# Antibody mutations against a Geobacter phage protein

The target is a phage protein from an unclassified Geobacter, or possibly one domain of it: MDLLSQDNVDQFRAAMRSVTDTFHKSPVTLRRASGEEIDLLAGLKPDDQEDYSVVHGERYVRDAHSEMVERWVVSFNRDYLAAQGLMDPETGEPLINPDDWIVIKGKRFAIIELTDRGLFRGIPILLKLIVQR

The starting antibody, numbered sequentially along each chain, is: VH: DVQLQESGPSLVKPSQTLSLTCSVTGDSSSVKSWSWIRKFPGNRLEYMGYVLSDGITGYNPSLKSRISITRDTSKNQYYLDLNSVTTEDTATYYCANRSNGYWGQGTLVTVSA VL: DIVLTQSPATLSVTPGNSVSLSCRASQSIRAYLHWYQQKSHESPRLLIKYASNLMSGIPSRFSGSGSGTDFTLSINSVETEDFGMYFCQQNLGSLVTFGGGTKLEIK

The predicted pose of the binder on its target:
């Protein structure tokens, strides 16, 4: 098998789609500024909070205001998003705007980062969002 | 299946408030947001605004001073109030869920003295 | 506001022929474009979301294409049930706008 062929890339994408379909089971809602809502299944994990201090048994997140923030990593397979109609078929860009919201368990989160992940031979497989409220 | 039914007066006098109700029946568990859209004589469509399941609203700026969209989740009903109407507000009014493409049948409202 | 210009305003076609309807946006809306059909005395029916994604239950003779400012709805082999109004709608920002419509009528 020639691992450099387009067929091998397509096989890897199909395998990754099967893996993410198995594990991306967290319900989230993409909410447009215009009021459209799109229900999706995502990979969901808390964002890592490496910079904090403990005062009187409580933790502060390191920020300019010492505010408690809630952050999540939200992951999608790009082919899954395409199947949901959320990829521009001509440009390959996700149809997710910075002004969109992610709703998780009834709470509304702002999108603060959107990056490609899981590159195989330079082709991104996953989309990662960092969301915060 | 989800069904939407607009109800309210078919005739309203200028300067009055137009009040419409959208009633939702059937399996509505997946429907989380509602929009009001109107169609003027001559087939021009205008998006009026929305209300979301958590009560957040958004309105067309051209209507912002006159429009209110509210909900009563216990009755599965959604309401449009449009204040200070003129004959230019004569239109067919639709409630809709744009995410799933569900629209009501529409109700014609005529504004005339 | 983002203006959508549909052309032609009226399109006459003999059943069995294929047609294309145009929607042009005043600025890039990427693929945030939807197509609706409205037959006489009926509610609008969503045909296509995000430029090219055919809704469930819509016949495969309908298709959509485009990104940016120029969008096309194509109907391959028009059937008598297809006559009526067709509207495009953009959904990029907070304000939704509609095109003026194309009337598809029997030739």
């Amino acid at each position: 098998m020639d691992l450099l062929s387009q067929d091998n890339v397509d096989q890897f994408r199909a395998a990754m789609r099967s893996v993410t379909d198995t594990f991306h089971k967290s319900p989230v809602t993409l909410r447009r500024a215009s009021g459209e809502e799109i229900d999706l299944l995502a990979g969901l994990k808390p964002d890592d909070q490496e910079d904090y201090s403990v005062v009187h048994g409580e933790r502060y997140v390191r920020d300019a205001h010492s505010e408690m923030v809630e952050r999540w990593v939200v992951s999608f397979n790009r082919d899954y998003l395409a199947a949901q109609g959320l990829m521009d078929p001509e440009t390959g860009e996700p149809l997710i705007n910075p002004d969109d919201w992610i709703v998780i368990k009834g709470k509304r989160f702002a999108i603060i980062e959107l990056t490609d992940r899981g590159l195989f031979r330079g082709i991104p497989i996953l989309l990662k969002l960092i969301v915060q409220r | 299946d989800v069904q939407l039914q607009e109800s309210g007066p078919s005739l309203v006098k200028p300067s009055q408030t137009l009040s419409l109700t959208c009633s939702v029946t059937g399996d509505s568990s997946s429907v989380k947001s509602w929009s009001w859209i109107r169609k003027f004589p001559g087939n021009r469509l205008e998006y009026m605004g929305y209300v979301l399941s958590d009560g957040i609203t958004g309105y067309n700026p051209s209507l912002k001073s006159r429009i209110s969209i509210t909900r009563d989740t216990s009755k599965n009903q959604y309401y449009l109030d449009l204040n200070s109407v003129t004959t230019e507000d004569t239109a067919t009014y639709y409630c809709a869920n744009r995410s799933n493409g569900y629209w009501g049948q529409g109700t014609l409202v005529t504004v005339s003295a | 506001d983002i203006v959508l210009t549909q052309s032609p305003a009226t399109l006459s076609v003999t059943p069995g022929n294929s047609v294309s309807l145009s929607c042009r946006a005043s600025q890039s809306i990427r693929a945030y474009l939807h197509w609706y059909q409205q037959k006489s005395h009926e509610s609008p029916r969503l045909l296509i979301k995000y430029a090219s994604n055919l809704m469930s239950g819509i016949p495969s003779r309908f298709s959509g294409s485009g990104s940016g400012t120029d969008f096309t709805l194509s109907i391959n082999s028009v059937e008598t049930e297809d006559f009526g109004m067709y509207f495009c709608q953009q959904n990029l920002g907070s304000l939704v706008t509609f095109g003026g419509g194309t009337k598809l009528e029997i030739k």

All structures and outcomes described here are computational predictions, not experimental measurements.

## Heavy-chain leucine 52 to serine, light-chain tyrosine 32 to arginine and glycine 93 to serine

When these three mutations are applied, contact with the target should weaken sharply. No reliable pose emerges, and the parent sequence stays.

In the parent, heavy-chain Leu52 rests against target Arg31 and Gly35, while light-chain Gly93 only grazes the target. Light-chain Tyr32 lies against target Arg32 and Leu95 and hydrogen-bonds to the backbone of Leu95 and Ile96. Replacing its ring with arginine could set like charges side by side, though the three effects cannot be separated.

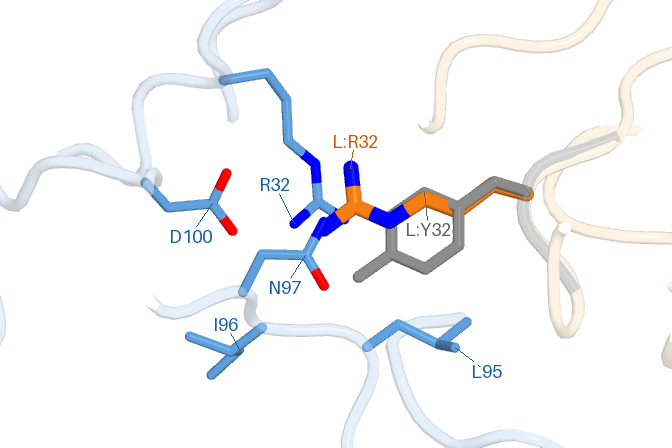
Light-chain tyrosine 32 to arginine, laid onto the parent's pose near target Arg32, Leu95 and Ile96, with the old side chain gray, the new one orange and target residues blue. These views use one predicted model apiece and draw its polar contacts as dashes; the discussion ignores those that don't recur across predictions.

## Heavy-chain threonine 57 to serine

With threonine 57 changed to serine, the predicted interaction is essentially unaffected. Neither residue at this CDR-H2 position keeps steady contact with the target, so losing a methyl group probably matters little. The parent sequence is kept.

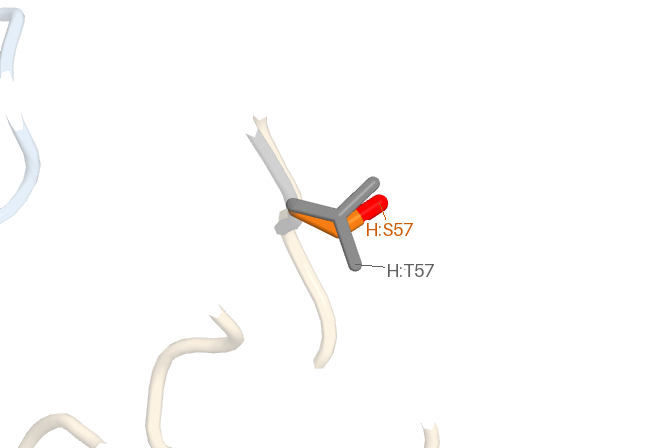
Heavy-chain threonine 57 to serine, with no target residue near enough to draw.

## Heavy-chain serine 28 to proline

Next to the parent sequence, the serine 28 to proline mutant is predicted to bind better, and it becomes the new parent. Contacts do not explain this, since neither residue steadily touches the target. Proline restricts the backbone and might help hold CDR-H1 in a useful shape.

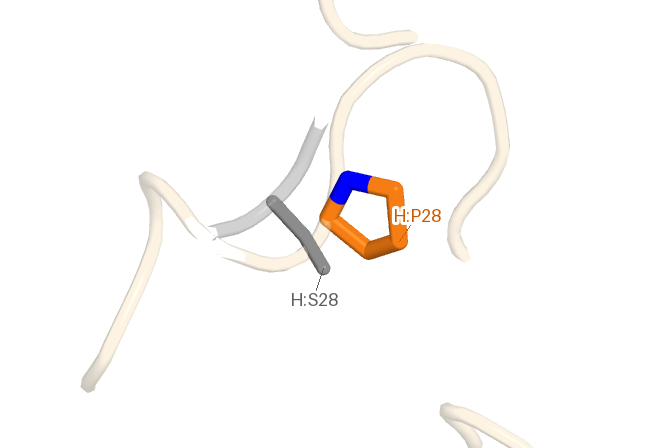
Heavy-chain serine 28 to proline, with no target residue in range.

## Heavy-chain leucine 52 to phenylalanine and isoleucine 56 to valine, light-chain leucine 92 to valine

These three mutations probably leave the antibody binding more tightly, and all are carried forward.

Heavy-chain Phe52 keeps leucine's contacts with target Arg31 and Gly35 and also reaches Glu37. A broad ring plausibly suits the surface that glycine leaves open. Heavy-chain Tyr50 gains packing on target Ala33, although the shorter Val56 mostly withdraws from target Arg108. Light-chain Val92 makes a backbone hydrogen bond to target Asn97, which leucine only brushed. The credit belongs to the set as a whole.

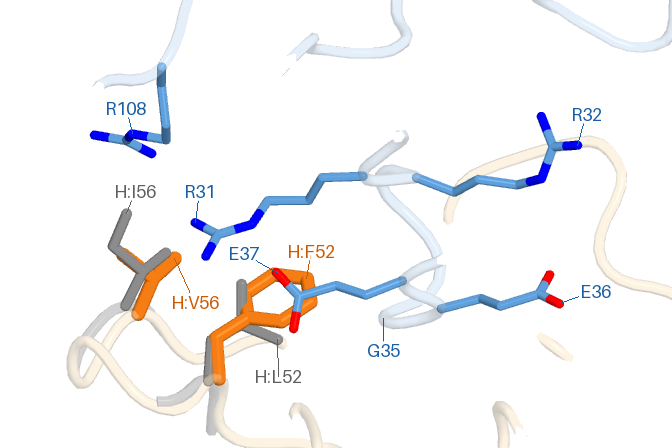
Heavy-chain leucine 52 to phenylalanine and isoleucine 56 to valine, with target Arg31, Gly35, Glu37 and Arg108.

## Heavy-chain phenylalanine 52 to glutamate

Phenylalanine 52 to glutamate probably makes a far worse binder. The model finds no dependable pose, and phenylalanine stays.

Glutamate might seem a natural partner for target Arg31, but the ring it replaces also covers Gly35 and Glu37. The likely cost is lost packing, together with a negative charge near target Glu37.

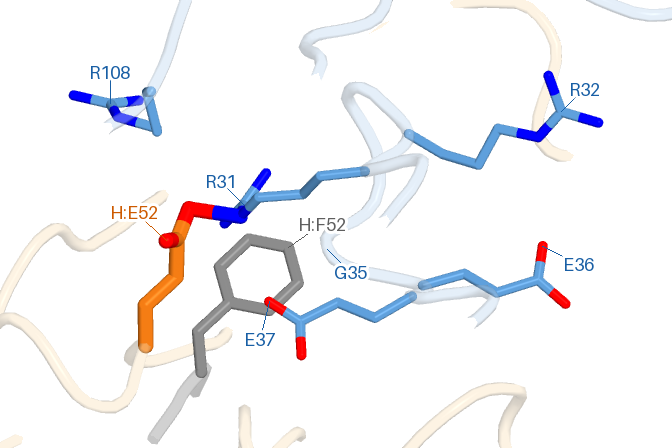
Heavy-chain phenylalanine 52 to glutamate, beside target Arg31, Gly35 and Glu37.

## Light-chain asparagine 53 to threonine

When asparagine 53 becomes threonine, contact with the target should remain about as strong. Both small polar residues sit against target Gly85 from CDR-L2, and light-chain Tyr50 now touches that glycine too. Either side chain seems adequate, and the parent sequence stands.

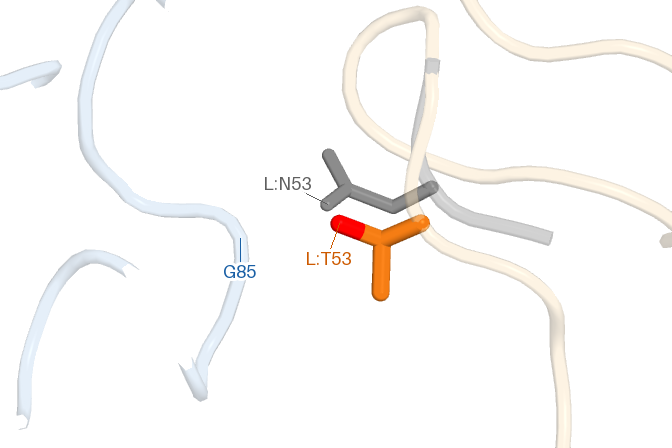
Light-chain asparagine 53 to threonine, next to target Gly85.

## Heavy-chain tyrosine 50 to threonine, light-chain tyrosine 32 to glutamate

In this double mutant, the predicted interaction is strongly disfavoured. It has no credible pose and is dropped.

Heavy-chain Tyr50 covers the target's Ala33, Ser34 and Gly35 turn and hydrogen-bonds to the Ala33 backbone. Light-chain Tyr32 packs against target Arg32, Leu95 and Asn97, hydrogen-bonding to the last two. Tyrosine offers a flat face and a polar tip at once, which neither replacement can match. Either loss might be responsible.

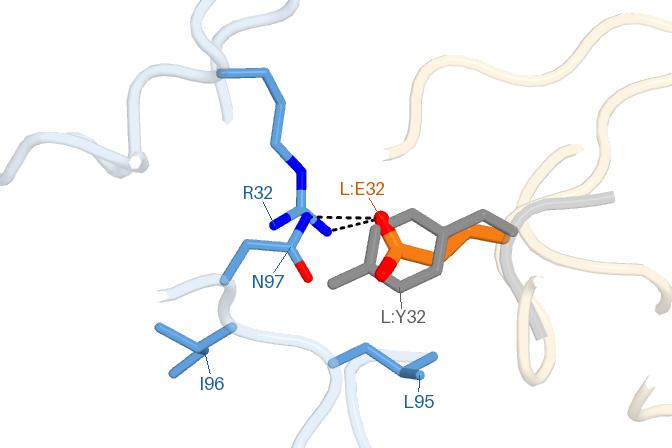
Light-chain tyrosine 32 to glutamate, among target Arg32, Leu95, Ile96 and Asn97.

## Heavy-chain aspartate 54 to phenylalanine and valine 56 to arginine, light-chain serine 94 to alanine

Compared with the parent sequence, this mutant is predicted to bind far worse. Its pose is uncertain, and it is discarded.

Removing heavy-chain Asp54 gives up a salt bridge with target Arg31, while arginine at position 56 adds positive charge near target Arg31 and Arg108. Repulsion is a reasonable guess. The change to light-chain Ser94, which sits against target Ala33, may also contribute.

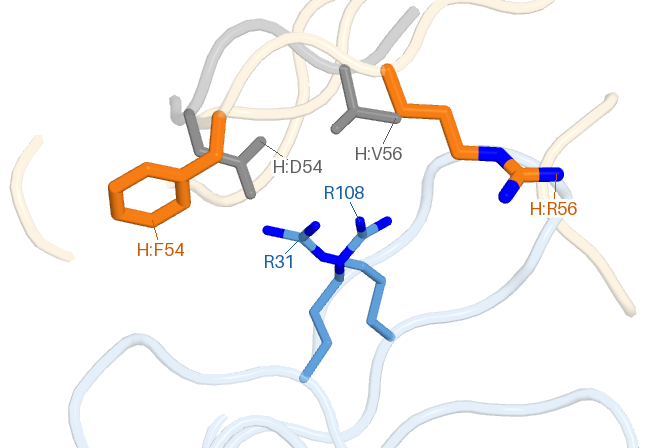
Heavy-chain valine 56 to arginine and aspartate 54 to phenylalanine, laid onto the parent's pose near target Arg31 and Arg108.

## Light-chain alanine 31 to lysine

Alanine 31 to lysine probably leaves the antibody binding less tightly, so alanine is retained.

Lysine keeps the packing against target Asp88 and Leu95 and adds a salt bridge with Glu90. However, light-chain Gly66 loses its backbone hydrogen bond to Glu90, and light-chain Ser67 loses its hold on both Asp88 and Glu90. The new charge pair apparently fails to repay the framework contacts it displaces.

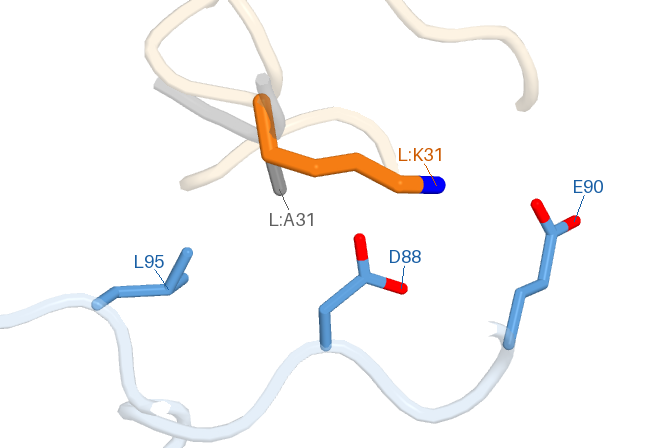
Light-chain alanine 31 to lysine, with target Asp88, Glu90 and Leu95.

## Heavy-chain tyrosine 50 to arginine and phenylalanine 52 to proline

This pair probably makes a much poorer binder. No trustworthy pose is found, and the parent sequence remains.

Both rings that meet target Gly35 disappear, along with their contacts from target Arg31 to Glu37. Flexible, charged arginine is a poor imitation of tyrosine, and proline may distort CDR-H2, but their separate effects are unknown.

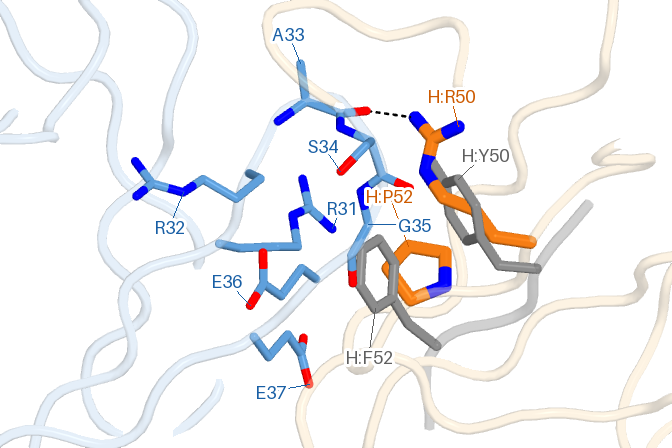
Heavy-chain tyrosine 50 to arginine and phenylalanine 52 to proline, along target Arg31 to Glu37.

## Light-chain alanine 31 to serine and glycine 93 to valine

When both mutations are applied, contact with the target should weaken, and neither is kept.

Light-chain Ser31 still touches target Leu95 and trades packing on Asp88 for a hydrogen bond. Val93, like glycine, only skims target Ser34. Meanwhile, hydrogen bonds vanish between light-chain Gly66 and target Glu90, and between light-chain Asn91 and target Ser34. These losses may outweigh the gain, whichever mutation causes them.

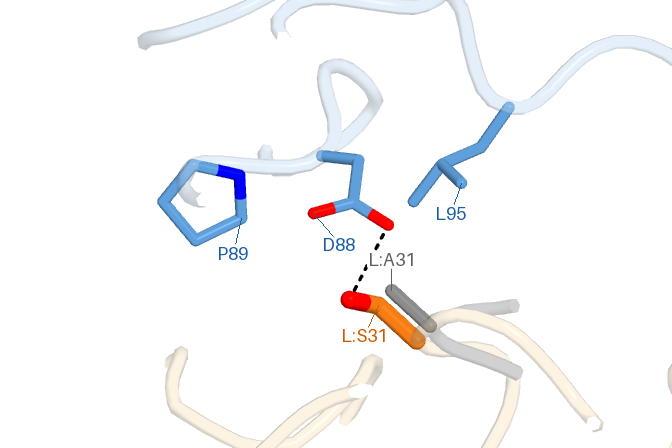
Light-chain alanine 31 to serine, near target Asp88, Pro89 and Leu95.

## Heavy-chain phenylalanine 52 to serine, light-chain asparagine 91 to glutamine and serine 94 to glycine

With these three mutations, the modelled interaction is heavily disfavoured. No convincing pose forms, so the parent sequence is unchanged.

Serine is too small to replace the heavy-chain Phe52 ring. Light-chain Asn91 hydrogen-bonds to target Ser34 and Glu36, a geometry that the longer glutamine may miss, and glycine at 94 leaves no side chain for target Ala33. All three affect the same target turn, so the cause is unresolved.

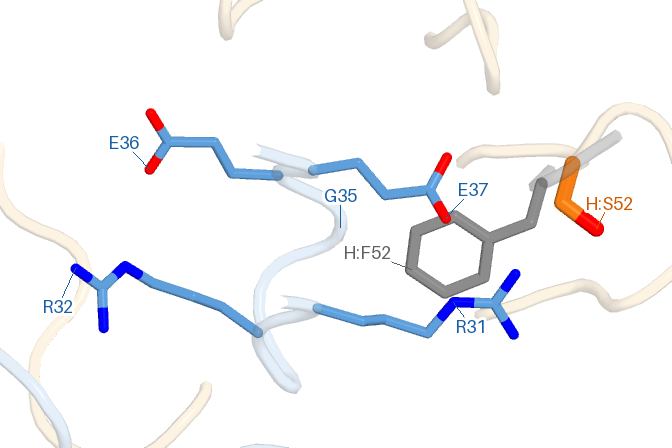
Heavy-chain phenylalanine 52 to serine, laid onto the parent's pose beside target Arg31, Gly35 and Glu37.

## Heavy-chain arginine 98 to leucine, light-chain glycine 93 to asparagine

Next to the parent sequence, this mutant is predicted to bind better, and both mutations are adopted.

The contacts offer no explanation. Heavy-chain Arg98 packs against target Ser34 and hydrogen-bonds to its backbone, whereas leucine makes no lasting contact. Heavy-chain Lys32 also stops packing on target Glu37, and light-chain Asn93 remains marginal at target Ser34. Removing a partly buried charge from CDR-H3 might help, but that is speculation.

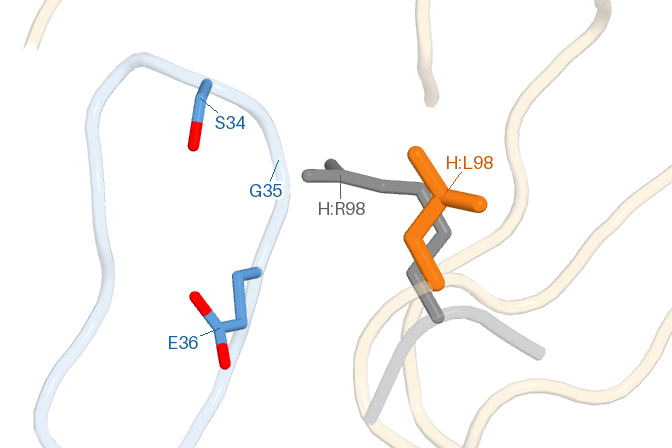
Heavy-chain arginine 98 to leucine, near target Ser34, Gly35 and Glu36.

## Heavy-chain serine 99 to aspartate, light-chain tyrosine 32 to glutamine

Together, these mutations probably leave the antibody binding less tightly, and the parent sequence is kept.

Heavy-chain Asp99 preserves serine's hydrogen bond to the target Glu37 backbone but presses a negative charge against Glu36. Light-chain Gln32 still touches target Leu95 and hydrogen-bonds to Asn97, yet loses tyrosine's packing on Arg32 and Asn97 and its bonds to the target backbone. Light-chain Arg30 gains contacts with target Glu93, Pro94 and Leu95, while light-chain Asn91 loses its bond to target Ser34. Both repulsion and the missing ring are plausible causes.

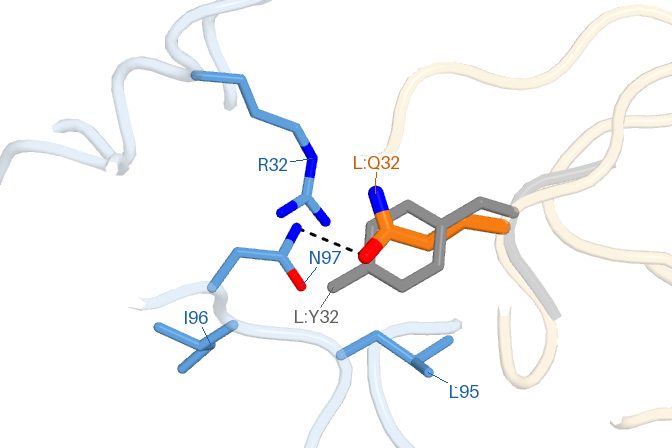
Light-chain tyrosine 32 to glutamine, with target Arg32, Leu95, Ile96 and Asn97.

## The final sequence

The best design carries heavy-chain Pro28, Phe52, Val56 and Leu98 with light-chain Val92 and Asn93. It has a confidently modelled interface and is predicted to bind far better than the starting antibody.

Its sequence is: VH: DVQLQESGPSLVKPSQTLSLTCSVTGDPSSVKSWSWIRKFPGNRLEYMGYVFSDGVTGYNPSLKSRISITRDTSKNQYYLDLNSVTTEDTATYYCANLSNGYWGQGTLVTVSA VL: DIVLTQSPATLSVTPGNSVSLSCRASQSIRAYLHWYQQKSHESPRLLIKYASNLMSGIPSRFSGSGSGTDFTLSINSVETEDFGMYFCQQNVNSLVTFGGGTKLEIK

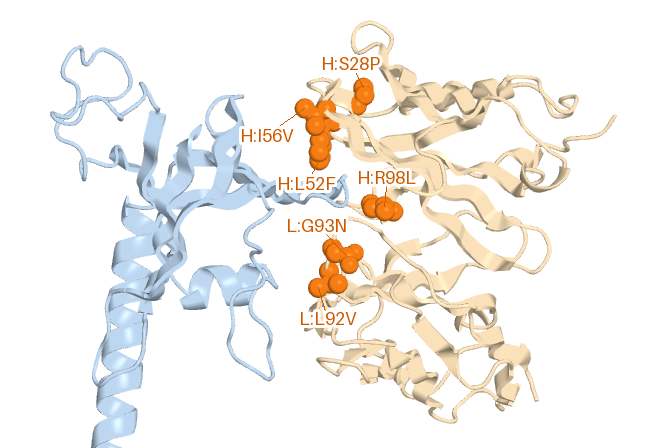
The final complex, with the target pale blue, the antibody pale orange and side chains that differ from the start as orange spheres.

## What this target wants from a binder

The predictions favour aromatic rings around the target's Arg31 to Glu37 hairpin and the nearby Leu95. Heavy-chain Tyr50 and Phe52 cover the turn, while light-chain Tyr32 and Tyr50 meet target Arg32 and Leu95. Every mutant that removes one of these rings fares worse, although only Phe52 is replaced alone and light-chain Tyr50 is never changed.

Around the rings, the modelled interface pairs opposite charges: heavy-chain Asp54 with target Arg31, heavy-chain Lys32 with target Asp39, and light-chain Lys49 with target Glu36. Short polar side chains supply hydrogen bonds at heavy-chain Ser33 and Ser99 and light-chain Ser67 and Asn91. Alanine is preferred at light-chain 31, while heavy-chain 57 and light-chain 53 tolerate conservative swaps.

The predictions argue against glutamate at heavy-chain 52 and, less directly, against acids near target Glu36 or bases near target Arg31 and Arg108. They also disfavour gaining a salt bridge or hydrogen bond at the expense of neighbouring contacts.